Shaping a nanobody against RecX

Our starting design is a 113-residue nanobody, modelled against a mostly helical patch on the regulatory protein RecX from Lachnospiraceae. Every structure and binding effect described here is computed, and none is measured. Residues are numbered sequentially along each chain, with no antibody numbering scheme.

Target sequence: MIVTKIEAATNAKYKVYIDGEYAFILYKKELSRYHIAAGQELEEGVWQKIRTEVIGKRAKLRALHLLNDMGRTEAQLRQKLERDGYTTDVVEEAVSYVKSFGYINDENYARIYIDNRKNRKSRKEIFANLLQKGIDREVVERVFEECYEGEDARKAIAQILKKKHYDPETADRKETQKILGYLSRKGFGYEDIFSVSEMLDIYDKTV

Starting nanobody: QVQLVESGGGLVQPGRSLRLSCAASGYDGGILLYAWYRQAPGKQRELVASIISSVRANYADSVKGRFTISRDNGKNTVYLQMNSLKPEDTAVYYCNVFPDEYWGQGTQVTVSS

Modelled complex:
């Protein structure tokens, strides 16, 4: 195989192309250590050593470092490694490695995420956010069946009303219609909104 | 020149406890990940517990609530406290550090009445 191009990515990092295709990023000292230069033949044994001992190890270390700071979804980890310039096969290897230790688990991430927000946000909003984080729809649906109940939606509505300083005894029709519209736009279902408004005597003021 | 030396194994009765240690030498920097594996006769080596530098631990389902992994960064040493031992825990126990091409000799744990 032939090193066809070396392109500076930063002052310290170089994109290496082999047989016309992007292969990996190396540091300047690594180029010297392995004699990597444009037009040079690269022996299979040297390529395997770089791929495994340098690139593969670096991606695994980066993955563990990223997970040491905070929990992440599998999609979030993949995106960060891809952004760092690792190829698909290297990313898959690193993700599989950290998953083997249980530090990536999208079901557990979703469970914690829902539990922390179920008394403040609607099912619809939480669901959309988890999908945006790259968790499979089927996983999110399953976890919601375990963790989010009708009472949670009503508690979230009650907390929003309190935070907005909505007072059913002093609010006029316009204020009440505004807050009900707000709750609907935040993804709360009509039955839950209506249930809380009946408890707070809101319904009588909006009719 | 990384060396991993496991110790603390032995023969114990069911329900008793053991504490395993693994000293890692030949590292110049900090170790990000320690892991304990075990291998029973005729079986594949399996992950038992792991711990990263934030002290976030993970456990195999079979040992949750009974085993505790901990580390001493100053000594480059990882520990496995094994409580309520069962005959099924009988195996050679190995430590491992990230990323590792190298395995020590392990330490034998035998749980027998």
């Amino acid at each position: 195989m032939i090193v066809t191009k070396i392109e500076a990515a930063t002052n310290a990092k170089y994109k290496v192309y082999i047989d016309g295709e992007y292969a990996f990023i190396l540091y300047k000292k690594e180029l010297s250590r392995y004699h990597i230069a444009a037009g040079q033949e690269l022996e299979e044994g040297v390529w395997q050593k770089i791929r495994t001992e340098v690139i593969g190890k670096r991606a695994k270390l980066r993955a563990l470092h990223l997970l040491n700071d905070m929990g992440r979804t599998e999609a979030q980890l993949r995106q960060k490694l891809e952004r760092d310039g690792y190829t698909t096969d290297v990313v898959e290897e690193a993700v599989s490695y950290v998953k083997s230790f249980g530090y990536i688990n999208d079901e557990n991430y979703a469970r914690i995420y829902i539990d922390n927000r179920k008394n403040r946000k609607s099912r619809k909003e939480i669901f959309a956010n988890l999908l945006q984080k790259g968790i499979d729809r089927e996983v999110v649906e399953r976890v919601f069946e375990e963790c989010y109940e009708g009472e949670d939606a009503r508690k979230a509505i009650a907390q929003i009303l309190k935070k907005k300083h909505y007072d059913p005894e002093t609010a006029d029709r316009k204020e009440t219609q505004k807050i009900l519209g707000y709750l609907s736009r935040k993804g709360f279902g009509y039955e839950d909104i209506f249930s809380v408004s009946e408890m707070l005597d809101i319904y009588d003021k909006t009719v | 020149q990384v060396q991993l030396v496991e110790s603390g194994g032995g023969l114990v009765q069911p329900g008793r406890s053991l504490r395993l240690s693994c000293a890692a030498s030949g590292y110049d920097g900090g170790i990000l990940l320690y892991a304990w594996y075990r291998q029973a006769p005729g079986k594949q080596r399996e992950l038992v517990a792991s711990i990263i530098s934030s002290v976030r631990a993970n456990y195999a389902d079979s040992v949750k609530g009974r085993f505790t992994i901990s580390r001493d960064n100053g000594k480059n040493t990882v520990y496995l406290q094994m409580n309520s031992l069962k005959p099924e825990d009988t195996a050679v126990y190995y430590c491992n550090v990230f990323p590792d091409e190298y395995w020590g000799q392990g330490t034998q744990v035998t749980v027998s009445s």

All three of the nanobody's binding loops reach the target. In CDR1, L32 and L33 share the target's L64. In CDR2, S50, I51, I52, R56 and N58 gather around the target's Y103, while in CDR3, F98 and P99 lie along the helix carrying its K57, K60 and L61. Framework residue L47 rests on the target's F101.

Each variant is made from the best design so far, which we call the template, and is compared with it. Substitutions are always in the nanobody, and the partners they touch always belong to RecX.

We begin with S54D/P99G. S54 has no steady partner, and P99 rests against K57. The variant ranks lower. D54 finds no partner either, while G99 makes a backbone hydrogen bond to K57. That bond may be poor compensation for proline's surface and stiffness, although the aspartate could also contribute.

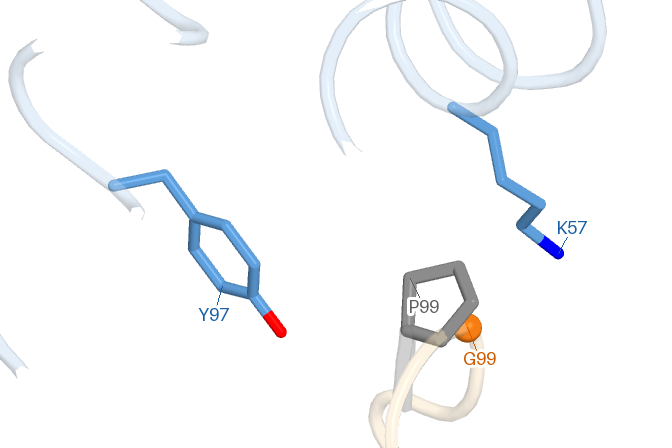
P99G with target residues K57 and Y97; close-ups show the old side chain in gray, the new one in orange and the target's residues in blue. Here and below, any dashes link polar atoms that lie close in one sampled model; the text follows the consensus of the predictions, so the two can differ.

Next comes S50G/S53I. S50 sits against F101 and hydrogen-bonds to Y103, whereas S53 only grazes N68. Here the modelled interface deteriorates. G50 hardly reaches either aromatic ring, I53 still only grazes N68, and the backbone bonds from I51 and R56 to Y103 disappear. Despite a new contact between L33 and Y97, this suggests that the serine helps organize CDR2 around the tyrosine.

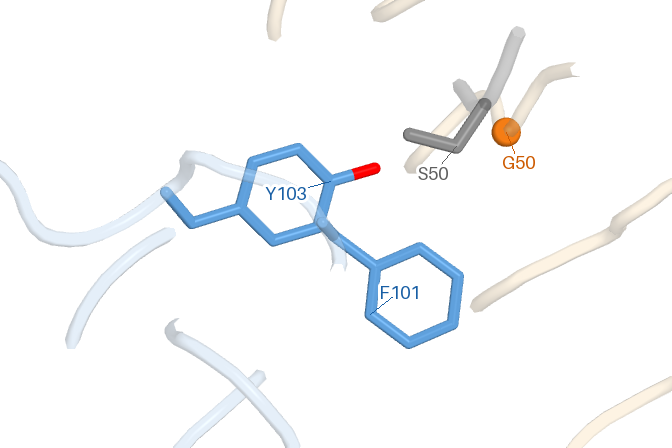
S50G with the target's F101 and Y103.

In N58R/F98L, the asparagine being replaced bonds to the backbone of F101 and touches F101 and Y103, and the phenylalanine spans K60, L61, L64 and Y97. The pair is predicted to impair binding. R58 keeps Y103 and bonds to the backbone of G102 instead, while L98 retains only Y97. Leucine is probably too short to cover this patch, though both positions give something up.

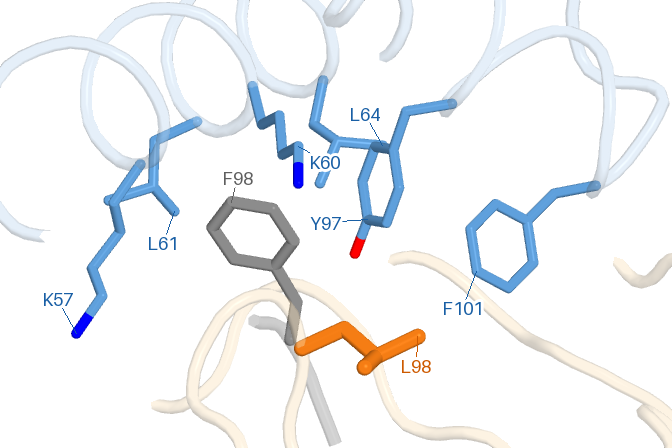
F98L with the target's K57, K60, L61, L64, Y97 and F101.

S50F, on its own, puts an aromatic ring in place of the serine beside F101 and Y103. The modelled interaction gets weaker. F50 lies against N68 and Y103, and the whole nanobody shifts. New contacts form, including a bond from framework Y37 to the F101 backbone, but L32 leaves L64, and both L33 and L47 leave F101. The ring apparently cannot fit without displacing its neighbours.

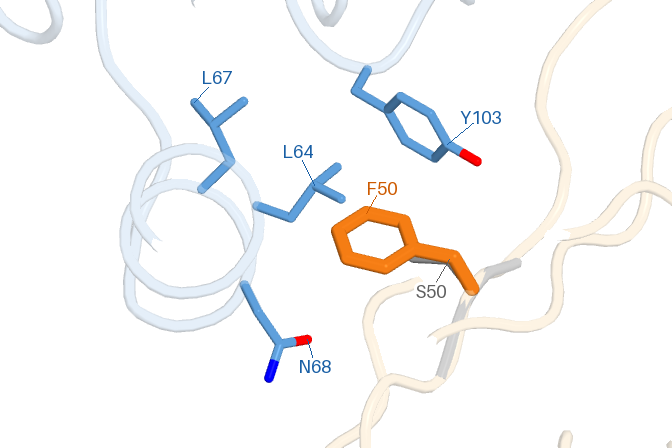
S50F with the target's L64, L67, N68 and Y103, the old binder laid onto the new pose.

Now consider I52Y/P99G, where I52 nestles among L64, N68 and Y103, and P99 meets K57. This ranks far lower, and the model can no longer place the nanobody reliably. P99G also appeared in a milder setback, so crowding by the tyrosine is a reasonable suspicion, but there are no dependable contacts to check.

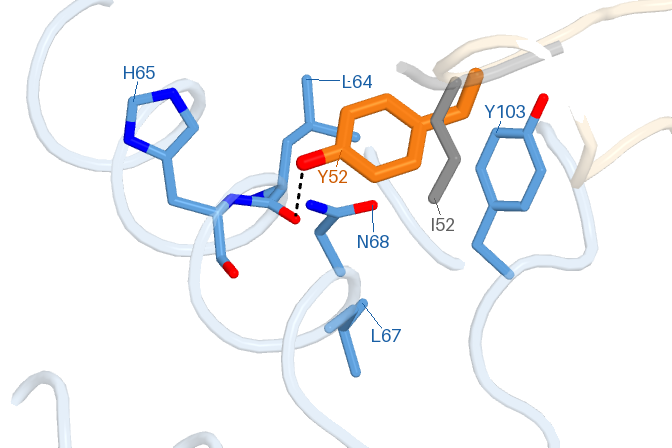
I52Y with the target's L64, H65, L67, N68 and Y103.

L33W/S50L enlarges two residues that touch F101, with L33 also reaching L64 and S50 bonding to Y103. The modelled interface deteriorates sharply, leaving no convincing binding arrangement. Two larger side chains may overfill the same space, and leucine lacks serine's hydroxyl.

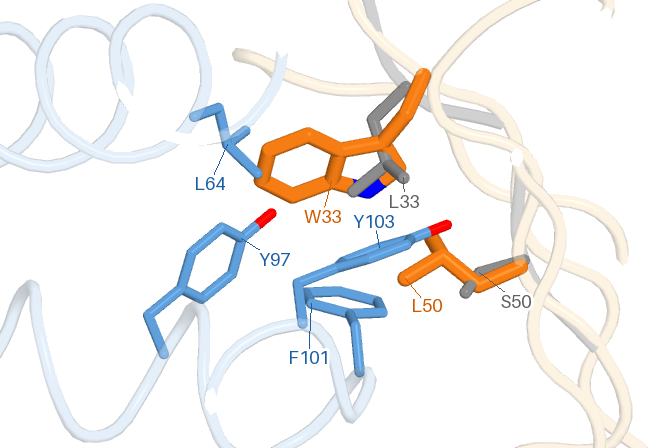
L33W/S50L laid onto the earlier design's pose, with the target's L64, Y97, F101 and Y103.

With I52P/P99F, we again replace the isoleucine touching L64, N68 and Y103 and the proline touching K57. The prediction is greatly impaired binding, with no trustworthy placement. Proline removes a backbone hydrogen-bond donor and could distort CDR2, while phenylalanine adds bulk to CDR3. We cannot separate those effects.

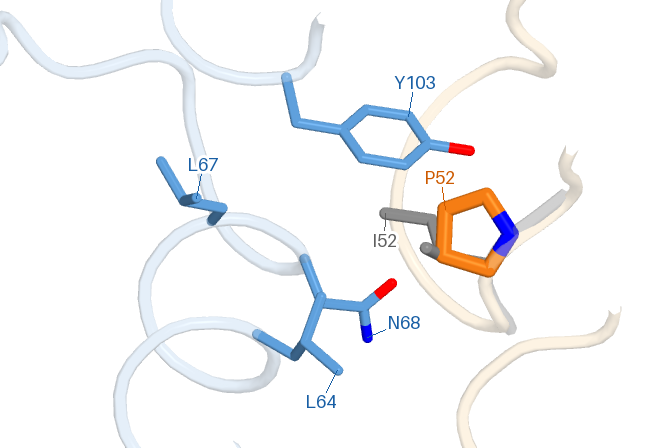
I52P laid onto the earlier design's pose, with the target's L64, L67, N68 and Y103.

I51E/I52T makes two adjacent residues polar. I51 holds Y103 through its backbone, and I52 contacts L64, N68 and Y103. The modelled interaction becomes much weaker. E51 keeps the backbone bond, and T52 stays against Y103 and bonds to N68, but loses L64. Lost hydrophobic surface may matter, as may a charge at position 51, which usually points into a nanobody's own core.

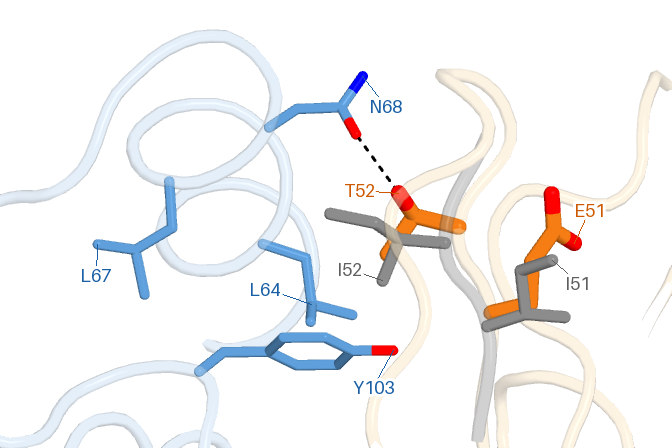
I51E/I52T with the target's L64, L67, N68 and Y103.

Turning to L32I/D100N, L32 lies across L64, H65 and N68, and D100 has no lasting contact. The ranking is essentially unchanged. I32 keeps L64 and H65 but lets go of N68, and N100 stays unengaged. Either both substitutions are tolerated or their effects cancel, and the starting design remains the template.

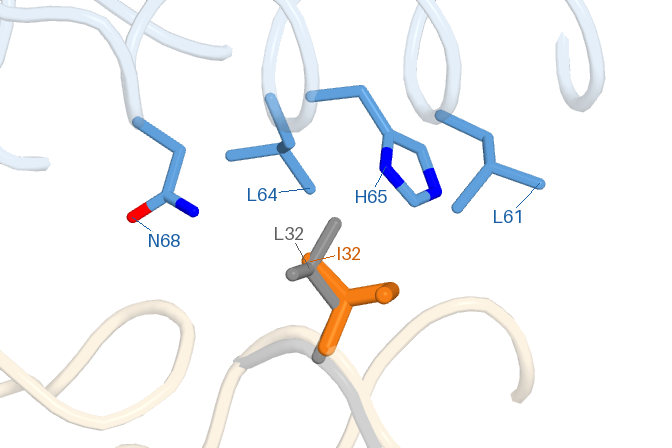
L32I with the target's L61, L64, H65 and N68.

L33E/R56Q replaces the leucine on L64 and F101, along with the arginine that lies against Y103 and hydrogen-bonds to it and to the backbone of L67. It ranks much lower, and the docking becomes uncertain. Burying glutamate against hydrophobic side chains is likely to be costly, and glutamine may not match arginine's reach.

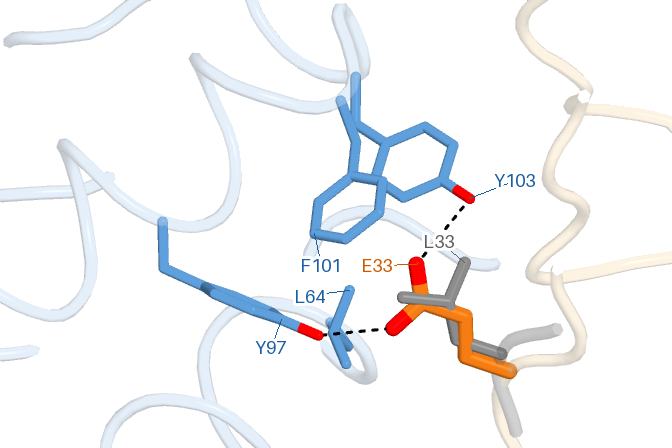
L33E with the target's L64, Y97, F101 and Y103.

G29S/L32I pairs a change at a glycine that has no steady partner with the same replacement of the leucine on L64, H65 and N68. The modelled interface improves, and this becomes the template. I32 again touches L64 and H65, and S29 makes no regular contact, so the contacts do not explain the gain. Serine might steady CDR1, or D100N might have masked a benefit of isoleucine earlier.

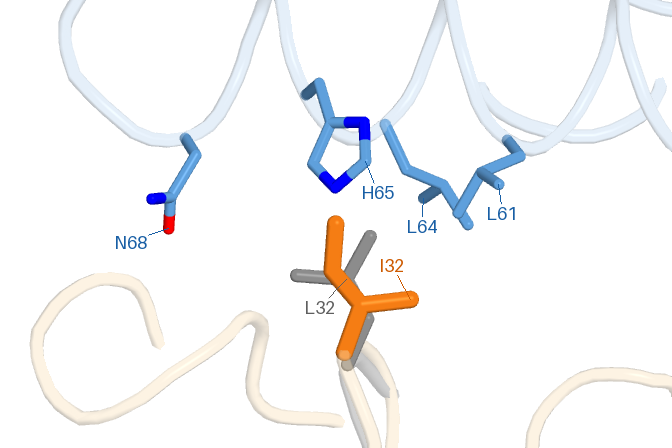
L32I with the target's L61, L64, H65 and N68.

On this template we try L33F/R56T. L33 now touches L64, Y97 and F101, and R56 engages L67, N68 and Y103. Predicted binding is impaired. F33 trades Y97 for Y103, while T56 merely rests on Y103, without either of arginine's hydrogen bonds. The shorter side chain is a plausible cause, though the new ring may share the blame.

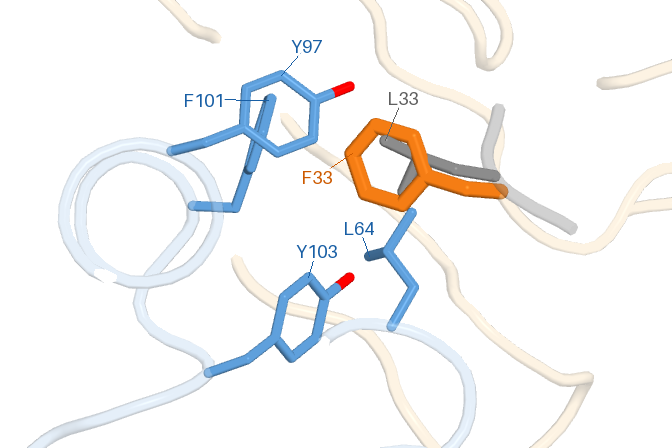
L33F with the target's L64, Y97, F101 and Y103.

I52L moves a single methyl branch in a residue that currently touches L64 and Y103 and makes a backbone bond to the latter. The modelled interaction gets stronger, so we carry this forward. L52 sits against N68 and Y103, giving up L64 and that bond. Meanwhile I32 reaches N68, and the backbones of S53 and S54 both hydrogen-bond to it. Leucine's shape seems to let the tip of CDR2 settle around the asparagine.

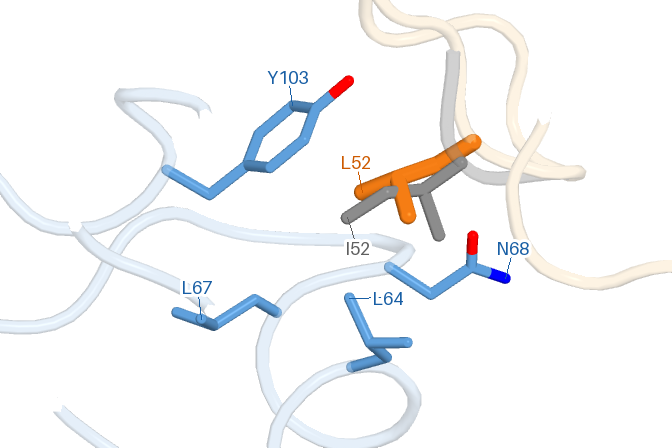
I52L with the target's L64, L67, N68 and Y103.

L33A trims the leucine contacting L64 and F101 to a methyl group. This design ranks below the template. A33 has no steady partner, and I32 loses L61, S50 loses F101, and S54 no longer packs against N68. F98 and P99 pick up contacts, but apparently not enough to make up for a gap in the hydrophobic centre.

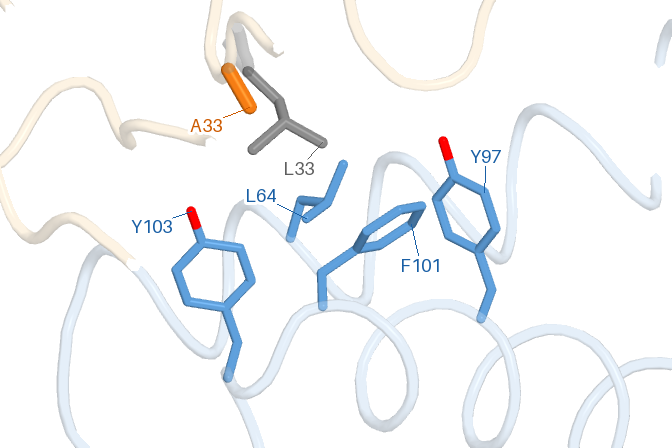
L33A with the target's L64, Y97, F101 and Y103.

In I51M/F98Y, I51 supplies a backbone bond to Y103, and F98 covers K57, K60, L61, L64 and Y97. The modelled interface deteriorates. M51 only brushes Y103, and Y98 bonds to the backbone of K57 but leaves L64 and Y97. L52 gains contacts, yet S53 loses its bond to N68. The added hydroxyl may draw the ring off its hydrophobic seat, while methionine may disturb CDR2.

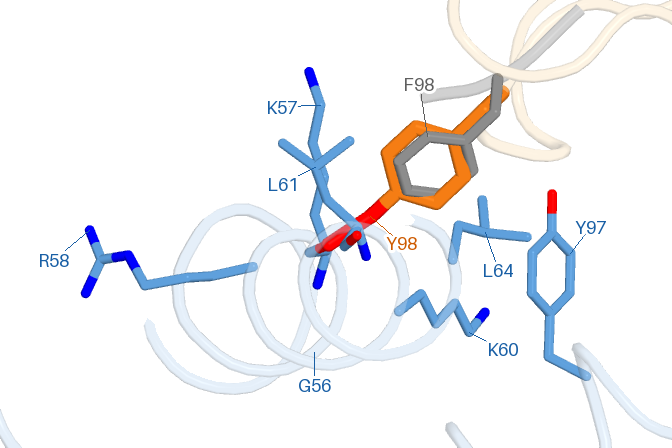
F98Y with the target's G56, K57, R58, K60, L61, L64 and Y97.

Y34M/V55G changes one residue in CDR1 and one in CDR2, neither in steady contact with RecX. The pair is predicted to improve binding and gives us a new template. M34 and G55 also stay clear of the target, but L33 adds Y97 and Y103, and R56 adds D69. The effect looks indirect: methionine may fit the nanobody's core better, or glycine may ease the CDR2 turn.

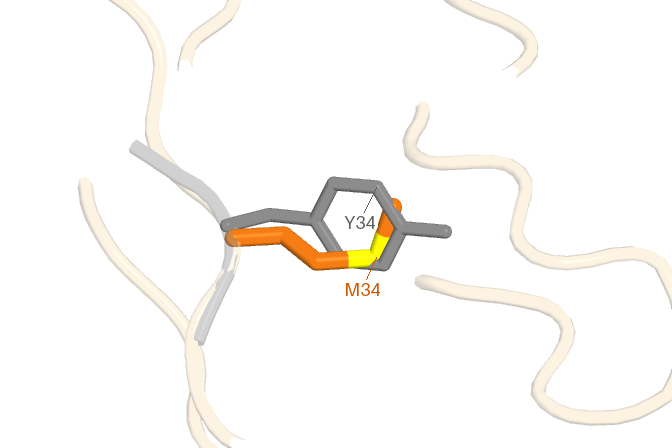
Y34M, with no target residue close enough to be drawn.

L33F/F98L swaps the identities of two hydrophobic residues. L33 touches L64, Y97, F101 and Y103, and F98 touches K57, K60, L61, L64 and Y97. The modelled interaction weakens. F33 misses Y97, L98 keeps only L64 and Y97, and the contacts of I32 with L61 and S50 with F101 go too. Shape at each position seems to matter even when the overall composition stays the same.

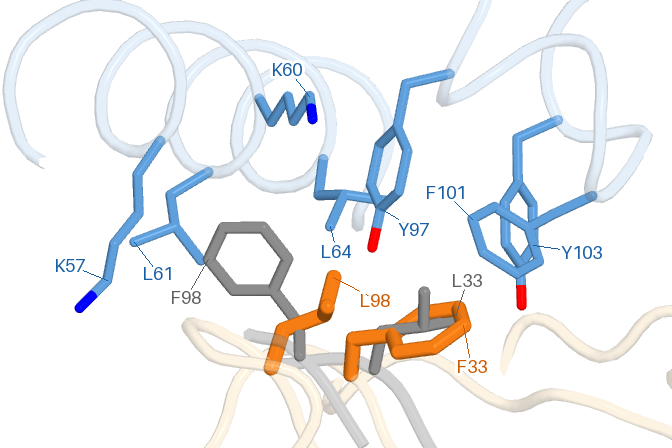
L33F/F98L with the target's K57, K60, L61, L64, Y97, F101 and Y103.

I32W brings a large ring system to the position lying across L61, L64, H65 and N68. It ranks lower. W32 retains the last three partners but loses L61, which suggests that a compact side chain follows this helix more closely.

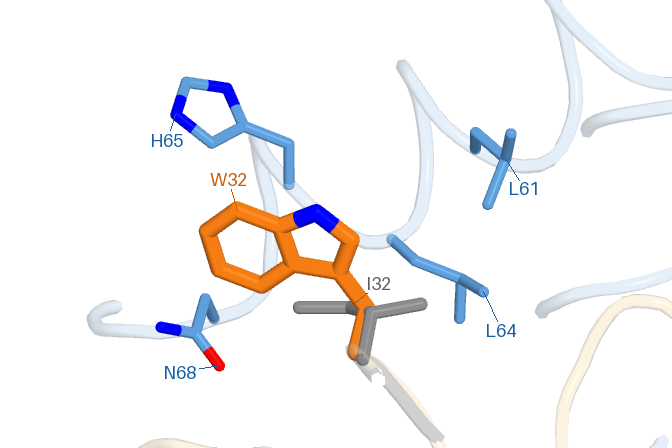
I32W with the target's L61, L64, H65 and N68.

The best design overall is therefore G29S/L32I/Y34M/I52L/V55G. It ranks far higher than the start, and its interface is predicted with confidence.

Final nanobody: QVQLVESGGGLVQPGRSLRLSCAASGYDSGIILMAWYRQAPGKQRELVASILSSGRANYADSVKGRFTISRDNGKNTVYLQMNSLKPEDTAVYYCNVFPDEYWGQGTQVTVSS

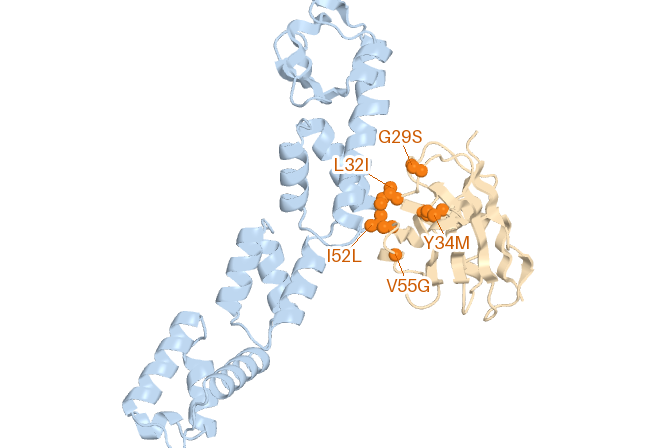
The whole final complex, with the target in pale blue, the nanobody in pale orange and the side chains that differ from the start as orange spheres.

So what does RecX want from a binder? The predictions favor close-fitting cover for its L61, L64, Y97, F101 and Y103. In this nanobody, that means medium aliphatic side chains, I32, L33 and L52, and a plain aromatic ring, F98, with L47 beside the target's F101.

They also favor a hydrogen-bond network alongside that cover. The nanobody's small S50 and its I51 backbone hold the target's Y103, S53 and S54 hold N68, the long R56 reaches the backbones of L67 and M70, and N58 bonds to the backbone of F101. At the edge, the nanobody's P99 rests on the target's K57, and its E101 forms a salt bridge with that lysine. Away from the target, its S29, M34 and G55 are worth keeping, though their individual roles are unresolved.

The clearest things to avoid, on these predictions, are a bulky ring at nanobody position 32 or 50 and a gap at 33. Paired substitutions also warn against charge or extra bulk at 33, glycine at 50, replacing I51, a polar, aromatic or proline residue at 52, shortening R56, and giving up N58, F98 or P99. Across this site, the models prefer a precise fit to added size.